An exposed tryptophan, charged side chains of both signs and stretches of accessible backbone lie close together around the active site of bacterial thioredoxin. A binder, here an antibody Fv, has to cover the nonpolar surface without stranding the polar groups beside it. Nothing below is measured: both the structures and the changes in binding come from computation.

The target sequence is MGNFATDVTDAAFESNVLGSDKPVLVDFWAEWCGPCRMIAPSVEAVAEEFKGRASFYKMNVDENPVVPDKFGIRGIPTLILFKGGVEQERIVGAVSREAIAKVVGKYAGTAEAAA

The starting Fv is VH: EVQLQESGPSLVKPSQTLSLTCSVTGDSAGRRAWSWIRKFPGNKLEYMGYIDVFDNTEYHPSLKSRISITRDTSKNQHYLQLSSVTTEDTATYYCANPSLDYWGEGTLVTVSA VL: DIVLTQSPATLSVTPGDSVSLSCRASQSLGKELHWYQQKSHESPRLLIKYANTLESGIPSRFSGSGSGTDFTLSINSVETEDFGMYFCQQALTNLLTFGGGTKLEIK

The two are predicted to dock like this:
């Protein structure tokens, strides 16, 4: 696992994700999901690229049933982009690093945005 | 402590439906994704399929027309139904989590006239 | 379909011998291969995840290697408790598949 996308639980979701003042990408996954493991390096790479401009979490759906049900998740991997406490976009299924970066970039700007 | 326990008949006649129950107790309360595996005489293992937290199922292609995996979350139970059995379905049946980190004790089912 | 071919089918050894068990995949798995041990009258037990990661509680005499299509389980100095069946299992797809197994038995 990487260092830039961190675990989030049902209990912490509201404060960490919905309460964030930054765009937040959440990766919904489970250990049994091969495609989830295939995209994990891409999510981590994008999380490193957007460090400080967006936050990245991953939620294990086997251990955290409340949030996935609330947001109507019907399959994994699913990536949801939140901003201002509201879902903005979602990607269902395995996708490229570039597709993930494109979605995050819409809400956080480019990787070269001024500090 | 996670406990998985298979239950059901040990003998089933050809053409009948094999029905097994997996009961889950202990620290896995709240988990909803489970799988079924069988081991044939001769030590061959077959991953029969799984049900995920969203009620989606995926089954081994050779079983797709005959298999059903369901669950009852209020009872912490998962079920296997395999229709139209033959003697070739004689095996030890296990329930497990989908990634096979932990397994039930297994139950031998013999299909014989 | 991903086919896993294990060899040899049976391996007869004396306690103290070192052995290697082979698993070959019909397509590249990267590192998505696990190893299980099953002793008589027991359920399978996970030994190695992701080709080479030893599970907690598994003796260090067990090790795994390989990637892609060629994988090896090694047992350094076999002990009497090690006799039984060994299976490889691919985890690349959601419908998992197993090798045919290697029986490790006392000579």
């Amino acid at each position: 696992m990487g260092n830039f996308a961190t675990d989030v639980t049902d209990a912490a979701f509201e404060s960490n994700v919905l309460g964030s003042d930054k765009p937040v990408l959440v990766d919904f996954w489970a250990e049994w999901c091969g495609p989830c493991r295939m995209i994990a390096p891409s999510v981590e790479a994008v999380a490193e690229e957007f460090k400080g401009r967006a936050s990245f979490y991953k939620m294990n759906v086997d251990e955290n049933p409340v949030v996935p049900d609330k947001f109507g998740i019907r399959g994994i991997p699913t990536l949801i982009l939140f901003k201002g406490g509201v879902e903005q976009e979602r990607i269902v299924g395995a996708v490229s690093r570039e597709a993930i970066a494109k979605v995050v970039g819409k809400y956080a700007g480019t990787a070269e945005a001024a500090a | 402590e996670v406990q998985l326990q298979e239950s059901g008949p040990s003998l089933v006649k050809p053409s009948q439906t094999l029905s097994l129950t997996c009961s889950v107790t202990g620290d896995s309360a709240g988990r909803r994704a489970w799988s079924w595996i069988r081991k044939f005489p001769g030590n061959k293992l077959e991953y029969m399929g799984y049900i995920d937290v969203f009620d989606n199922t995926e089954y081994h292609p050779s079983l797709k027309s005959r298999i059903s995996i369901t669950r009852d979350t209020s009872k912490n139970q998962h079920y296997l139904q395999l229709s139209s059995v033959t003697t070739e379905d004689t095996a030890t049946y296990y329930c497990a989590n989908p990634s096979l980190d932990y397994w039930g004790e297994g139950t031998l089912v013999t299909v014989s006239a | 379909d991903i086919v896993l071919t294990q060899s040899p089918a049976t391996l007869s050894v004396t306690p103290g011998d070192s052995v290697s068990l082979s698993c070959r995949a019909s397509q590249s798995l990267g590192k998505e291969l696990h190893w299980y041990q099953q002793k008589s009258h027991e359920s399978p037990r996970l030994l190695i995840k992701y080709a080479n990661t030893l599970e907690s509680g598994i003796p260090s005499r067990f090790s795994g290697s390989g990637s892609g299509t060629d994988f090896t389980l090694s047992i350094n100095s076999v002990e009497t408790e090690d006799f039984g069946m060994y299976f490889c299992q691919q985890a690349l797809t959601n419908l998992l598949t197993f090798g045919g197994g290697t029986k490790l038995e006392i000579k």

Numbering runs sequentially along each chain, with no antibody scheme applied. Each round mutates the template, the best design so far, and is compared with it.

Round one makes heavy-chain S99Y in CDR-H3, where the serine rests against target W32. The modelled interface deteriorates. The tyrosine lies against target E31 instead, which suggests that the ring does not fit where the serine sat.

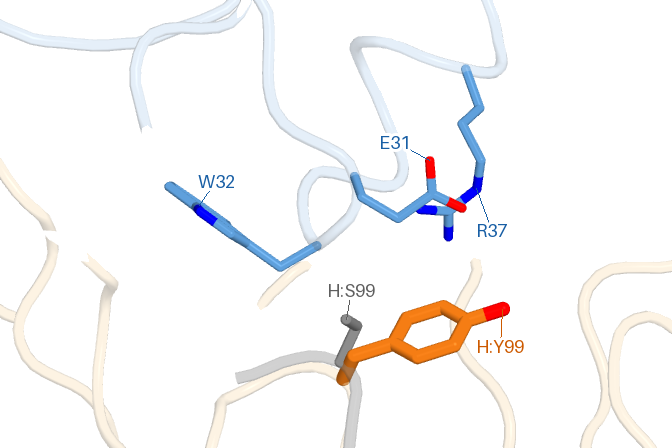
Heavy-chain S99Y near target E31, W32 and R37, with the old side chain in gray, the new one in orange and the target in blue. Dashes in these pictures mark polar contacts in a single prediction; the discussion ignores those that don't recur across predictions.

Round two pairs heavy-chain R32S+N56T. R32, in CDR-H1, only grazes target P65, while N56, in CDR-H2, hydrogen-bonds to the backbone of target R74. The pair is predicted to be strongly deleterious, and the complex cannot be placed reliably. A shorter, branched threonine might miss that backbone, but the loss of the arginine could also be responsible.

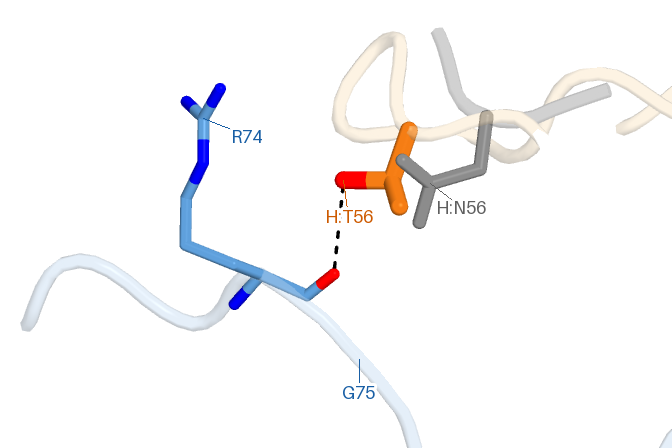
Heavy-chain N56T beside target R74 and G75.

In round three, heavy-chain F54Y comes with light-chain E32M. F54, in CDR-H2, nestles against target V61, I73, R74, G75 and I76, and E32, in CDR-L1, forms a salt bridge with target R37. The modelled interface deteriorates sharply, leaving no dependable binding geometry. Either change is a plausible cause: one brings a hydroxyl to a largely nonpolar patch, and the other removes the arginine's counter-charge.

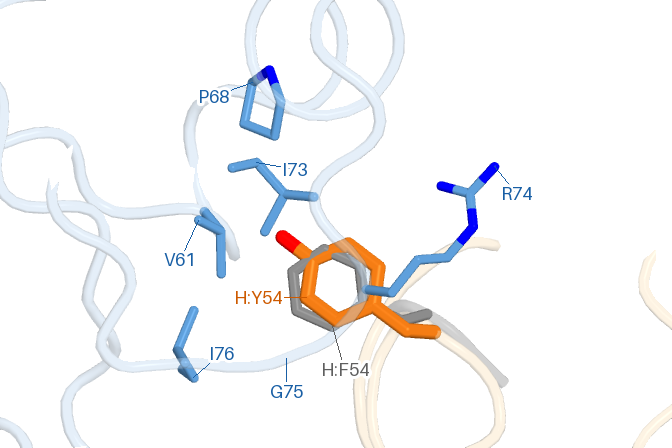
Heavy-chain F54Y among target V61, P68 and I73 through I76.

Round four tries light-chain Y50N+L92Y. Y50, in CDR-L2, hydrogen-bonds to target E31 and lies against R37, whereas L92, in CDR-L3, just brushes target G34 and M38. The predicted effect is severely deleterious, and the model settles on no convincing complex. Asparagine has neither the reach nor the broad face of tyrosine, so it probably cannot serve both E31 and R37, though L92Y may contribute.

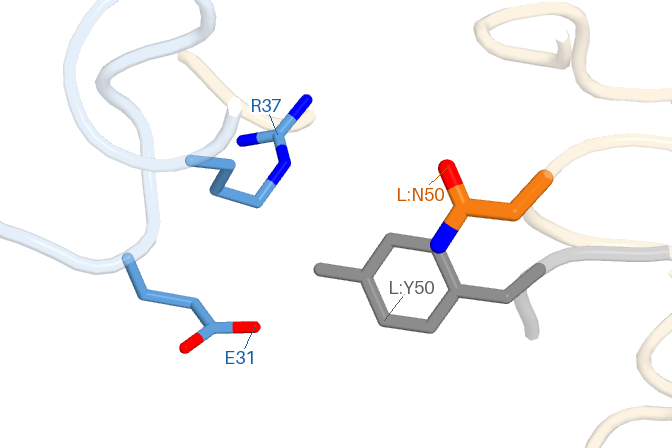
Light-chain Y50N with target E31 and R37.

Round five is heavy-chain P98K, at a CDR-H3 proline that sits against target W32. The modelled interface improves, and K98 enters the template. The lysine keeps that contact, and its methylenes and positive charge are both reasonable partners for an indole ring. The surroundings also shift: heavy-chain R31 meets target P65 and light-chain E32 now packs against R37, while heavy-chain V53 and S99 loosen their hold. The benefit may therefore be partly a reseating of the Fv.

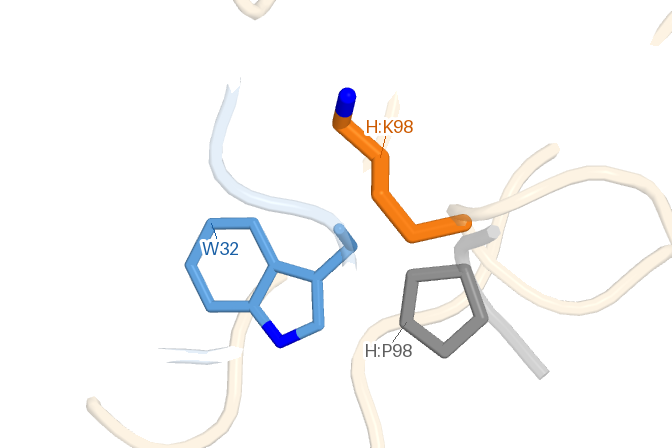
Heavy-chain P98K against target W32.

Round six combines heavy-chain N56Q with light-chain L92Y. N56 has its bond to the target R74 backbone, and L92 skims target G34 and P35. Together they are predicted to be deleterious. Y92 finds target M38, and heavy-chain V53 and light-chain N94 pick up packing, but Q56 loses the hydrogen bond. Glutamine's extra methylene may carry the amide out of register.

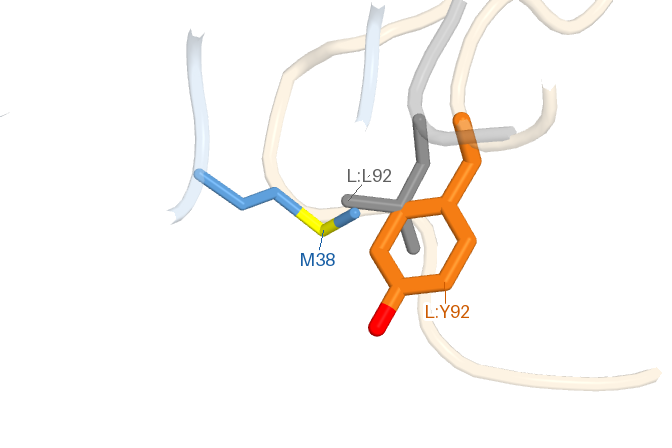
Light-chain L92Y next to target M38.

Round seven brings heavy-chain V53P and light-chain A91S. V53, in CDR-H2, by now makes only glancing contact with target V61 and D62, and A91, in CDR-L3, has a backbone hydrogen bond to target R37. This combination is predicted to be beneficial, and both mutations are carried forward. P53 packs against target W32, as proline rings often do with aromatics. S91 preserves the backbone bond and adds a small polar group near the arginine. Their contributions cannot be separated.

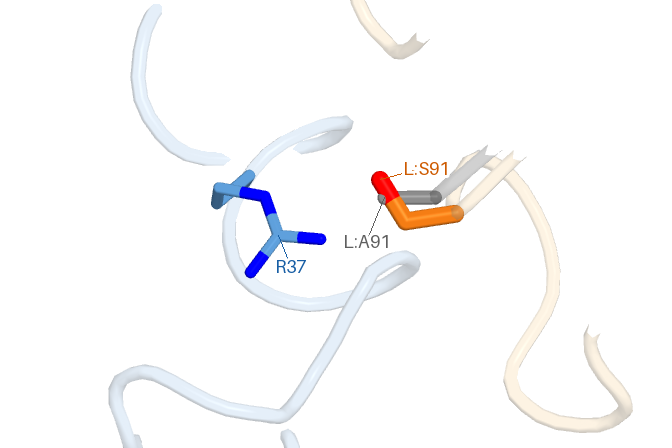
Light-chain A91S beside target R37.

In round eight the mutations are heavy-chain N56Q+S99N. N56 still holds the target R74 backbone, and S99 lies at the fringe of target E31 and W32. The modelled interface deteriorates. N99 does pack against W32, but Q56 again gives up the hydrogen bond. The same loss with a different partner mutation points toward the glutamine, without isolating it.

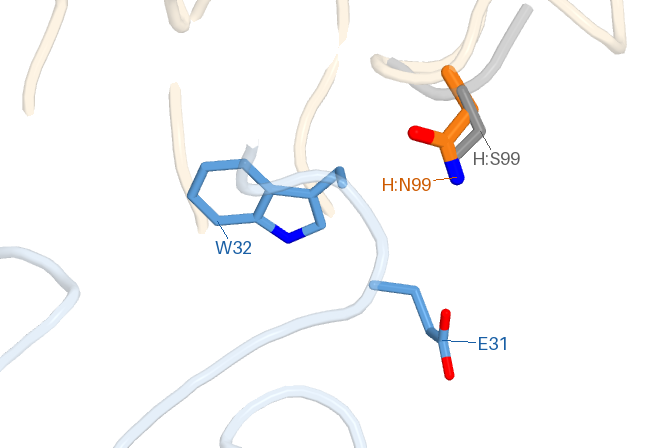
Heavy-chain S99N near target E31 and W32.

Round nine makes heavy-chain D52Y+S99T. D52, in CDR-H2, leans on target W32, which S99 scarcely reaches. The change is predicted to be deleterious. Both new residues pack against W32, as does heavy-chain Y50, and Y52 hydrogen-bonds to the backbone of target R74 and G75. However, heavy-chain P53 leaves W32, and F54 trades target I73 and R74 for P65 and P68. The larger ring seems to win its contacts by displacing its neighbours, although the threonine's share is unknown.

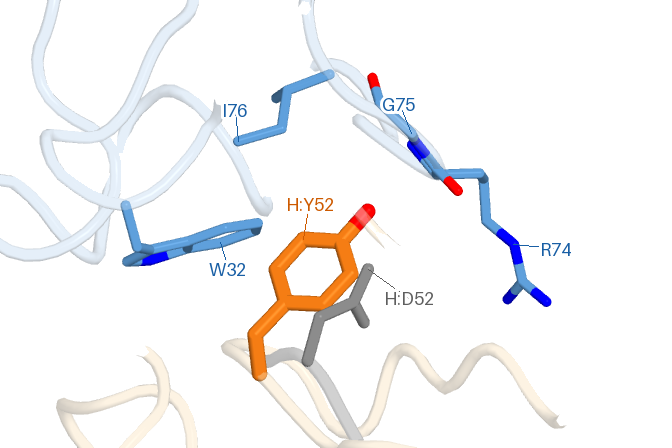
Heavy-chain D52Y with target W32, R74, G75 and I76.

Round ten tests heavy-chain R32I+D52G, where R32 is in faint contact with target D62 and D52 lies on W32. The modelled interface deteriorates badly. I32 packs against D62, but G52 has no consistent contact. Light-chain N94 gains contact with W32 while losing a hydrogen bond to the target G34 backbone, and light-chain S91 loses its backbone bond to R37. Neither mutation is in the light chain, so the whole Fv has probably shifted.

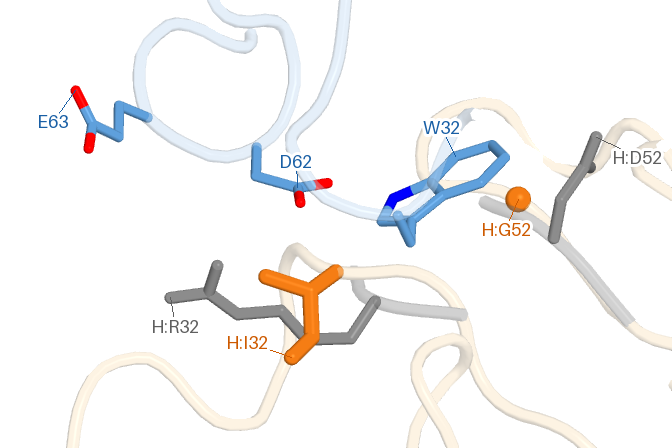
Heavy-chain R32I+D52G near target W32, D62 and E63.

Round eleven joins heavy-chain D101Y to light-chain E32D. D101, in CDR-H3, has no lasting contact with the target, while E32 both packs against target R37 and pairs with its charge. The modelled interface improves, so the template takes both. Y101 lies against target E31 and hydrogen-bonds to it, and the shorter D32 keeps the salt bridge. Light-chain Y50 recovers its bond to E31, and heavy-chain R32 gains one to the target D62 backbone. Swapping an acid for a hydrogen-bond donor near a glutamate makes chemical sense, but the credit belongs to the pair.

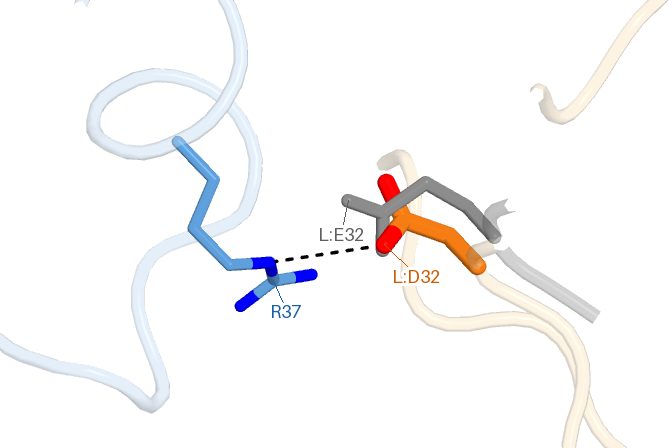
Light-chain E32D facing target R37.

Round twelve makes heavy-chain D52P, replacing the aspartate that packs against target W32. It is predicted to be highly deleterious. P52 hardly reaches the indole, and although heavy-chain Y50 moves onto it, P53 comes away and light-chain N94 loses its bond to the G34 backbone. Taken with the tyrosine and glycine variants, this suggests that the aspartate helps set the shape and seating of CDR-H2.

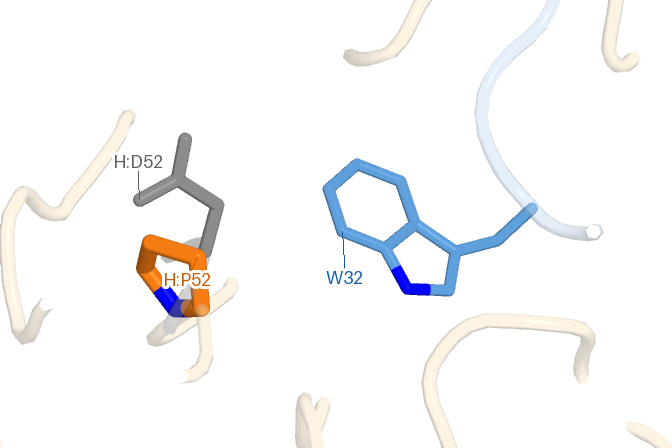
Heavy-chain D52P beside target W32.

Round thirteen is light-chain Y50K+N94Q. Y50 spans target E31 and R37, and N94, in CDR-L3, hydrogen-bonds to the target G34 backbone and rests on P35. Here the modelled interface deteriorates markedly. Q94 reproduces the asparagine's contacts, but K50 loses the tyrosine's and puts a positive charge close to R37. Heavy-chain R32 also lets go of the D62 backbone. The lysine is the likelier cause, with repulsion compounding the loss of the ring.

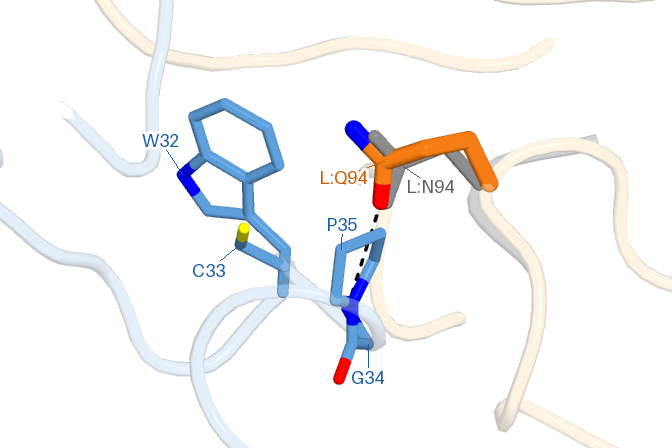
Light-chain N94Q with target W32, C33, G34 and P35.

Round fourteen changes the same asparagine, with its G34 bond and P35 contact, by light-chain N94Y. The prediction is that this is deleterious. The tyrosine packs against target W32 and C33 instead, and light-chain S91 loses its hydrogen bonding to R37. Heavy-chain R32 exchanges its bond to D62 for simple packing, while R31 gains contact with target P65 and a salt bridge with D69. The new interactions apparently do not repay the lost hydrogen bonds.

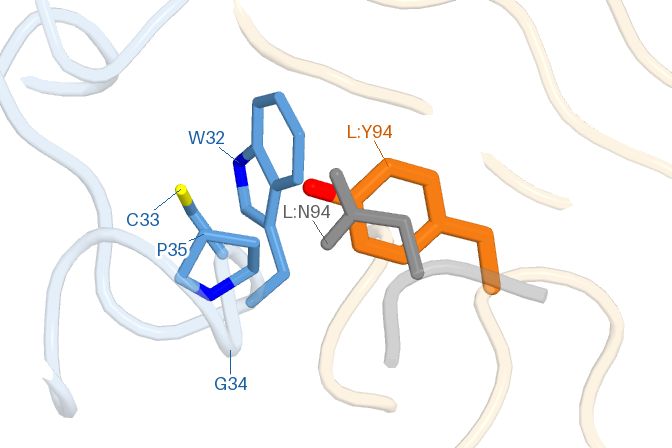
Light-chain N94Y alongside target W32, C33, G34 and P35.

Round fifteen makes heavy-chain R32Y+F54T. R32 is bonded to the target D62 backbone, and F54 covers target V61 and I73 through I76. The modelled interface deteriorates steeply, and no trustworthy arrangement emerges. Threonine is probably too small to cover that patch, and tyrosine may not reproduce the arginine's bond.

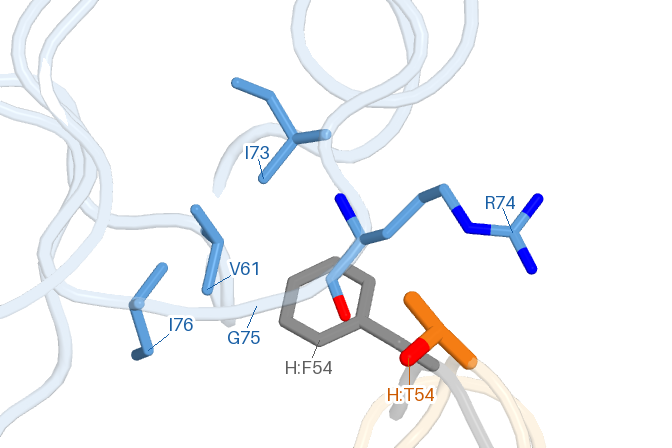
Heavy-chain F54T laid onto the earlier design's pose, with target V61 and I73 through I76.

The best design overall is the template from round eleven, carrying heavy-chain V53P+P98K+D101Y and light-chain E32D+A91S. Its interface is confidently modelled and is predicted to be far better than the starting one.

Its sequences are VH: EVQLQESGPSLVKPSQTLSLTCSVTGDSAGRRAWSWIRKFPGNKLEYMGYIDPFDNTEYHPSLKSRISITRDTSKNQHYLQLSSVTTEDTATYYCANKSLYYWGEGTLVTVSA VL: DIVLTQSPATLSVTPGDSVSLSCRASQSLGKDLHWYQQKSHESPRLLIKYANTLESGIPSRFSGSGSGTDFTLSINSVETEDFGMYFCQQSLTNLLTFGGGTKLEIK

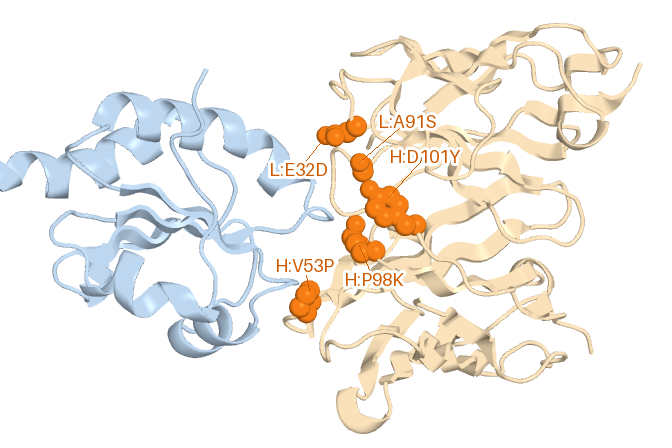
The whole final complex, with the target in pale blue, the binder in pale orange and the side chains that differ from the start as orange spheres.

On this target, the predictions favor enclosing W32 with non-aromatic side chains, here heavy-chain A33, D52, P53 and K98, and laying a phenylalanine, heavy-chain F54, across V61 and I73 through I76. Target R37 is best met by an acid at light-chain 32, a serine at light-chain 91 and the ring of light-chain Y50. That tyrosine and heavy-chain Y101 also supply hydrogen bonds to target E31. The exposed backbone calls for well-placed polar side chains: heavy-chain N56 for R74, heavy-chain R32 for D62, and an amide at light-chain 94 for G34.

The predictions argue against positive charge beside R37, replacing heavy-chain D52, and tyrosine at heavy-chain 99 or light-chain 94. Variants that alter heavy-chain R32, F54 or N56, or light-chain Y50, also fare poorly, though each was tested only alongside another mutation. New contacts here tend not to pay when they cost a hydrogen bond to the target's backbone or unseat the packing already in place.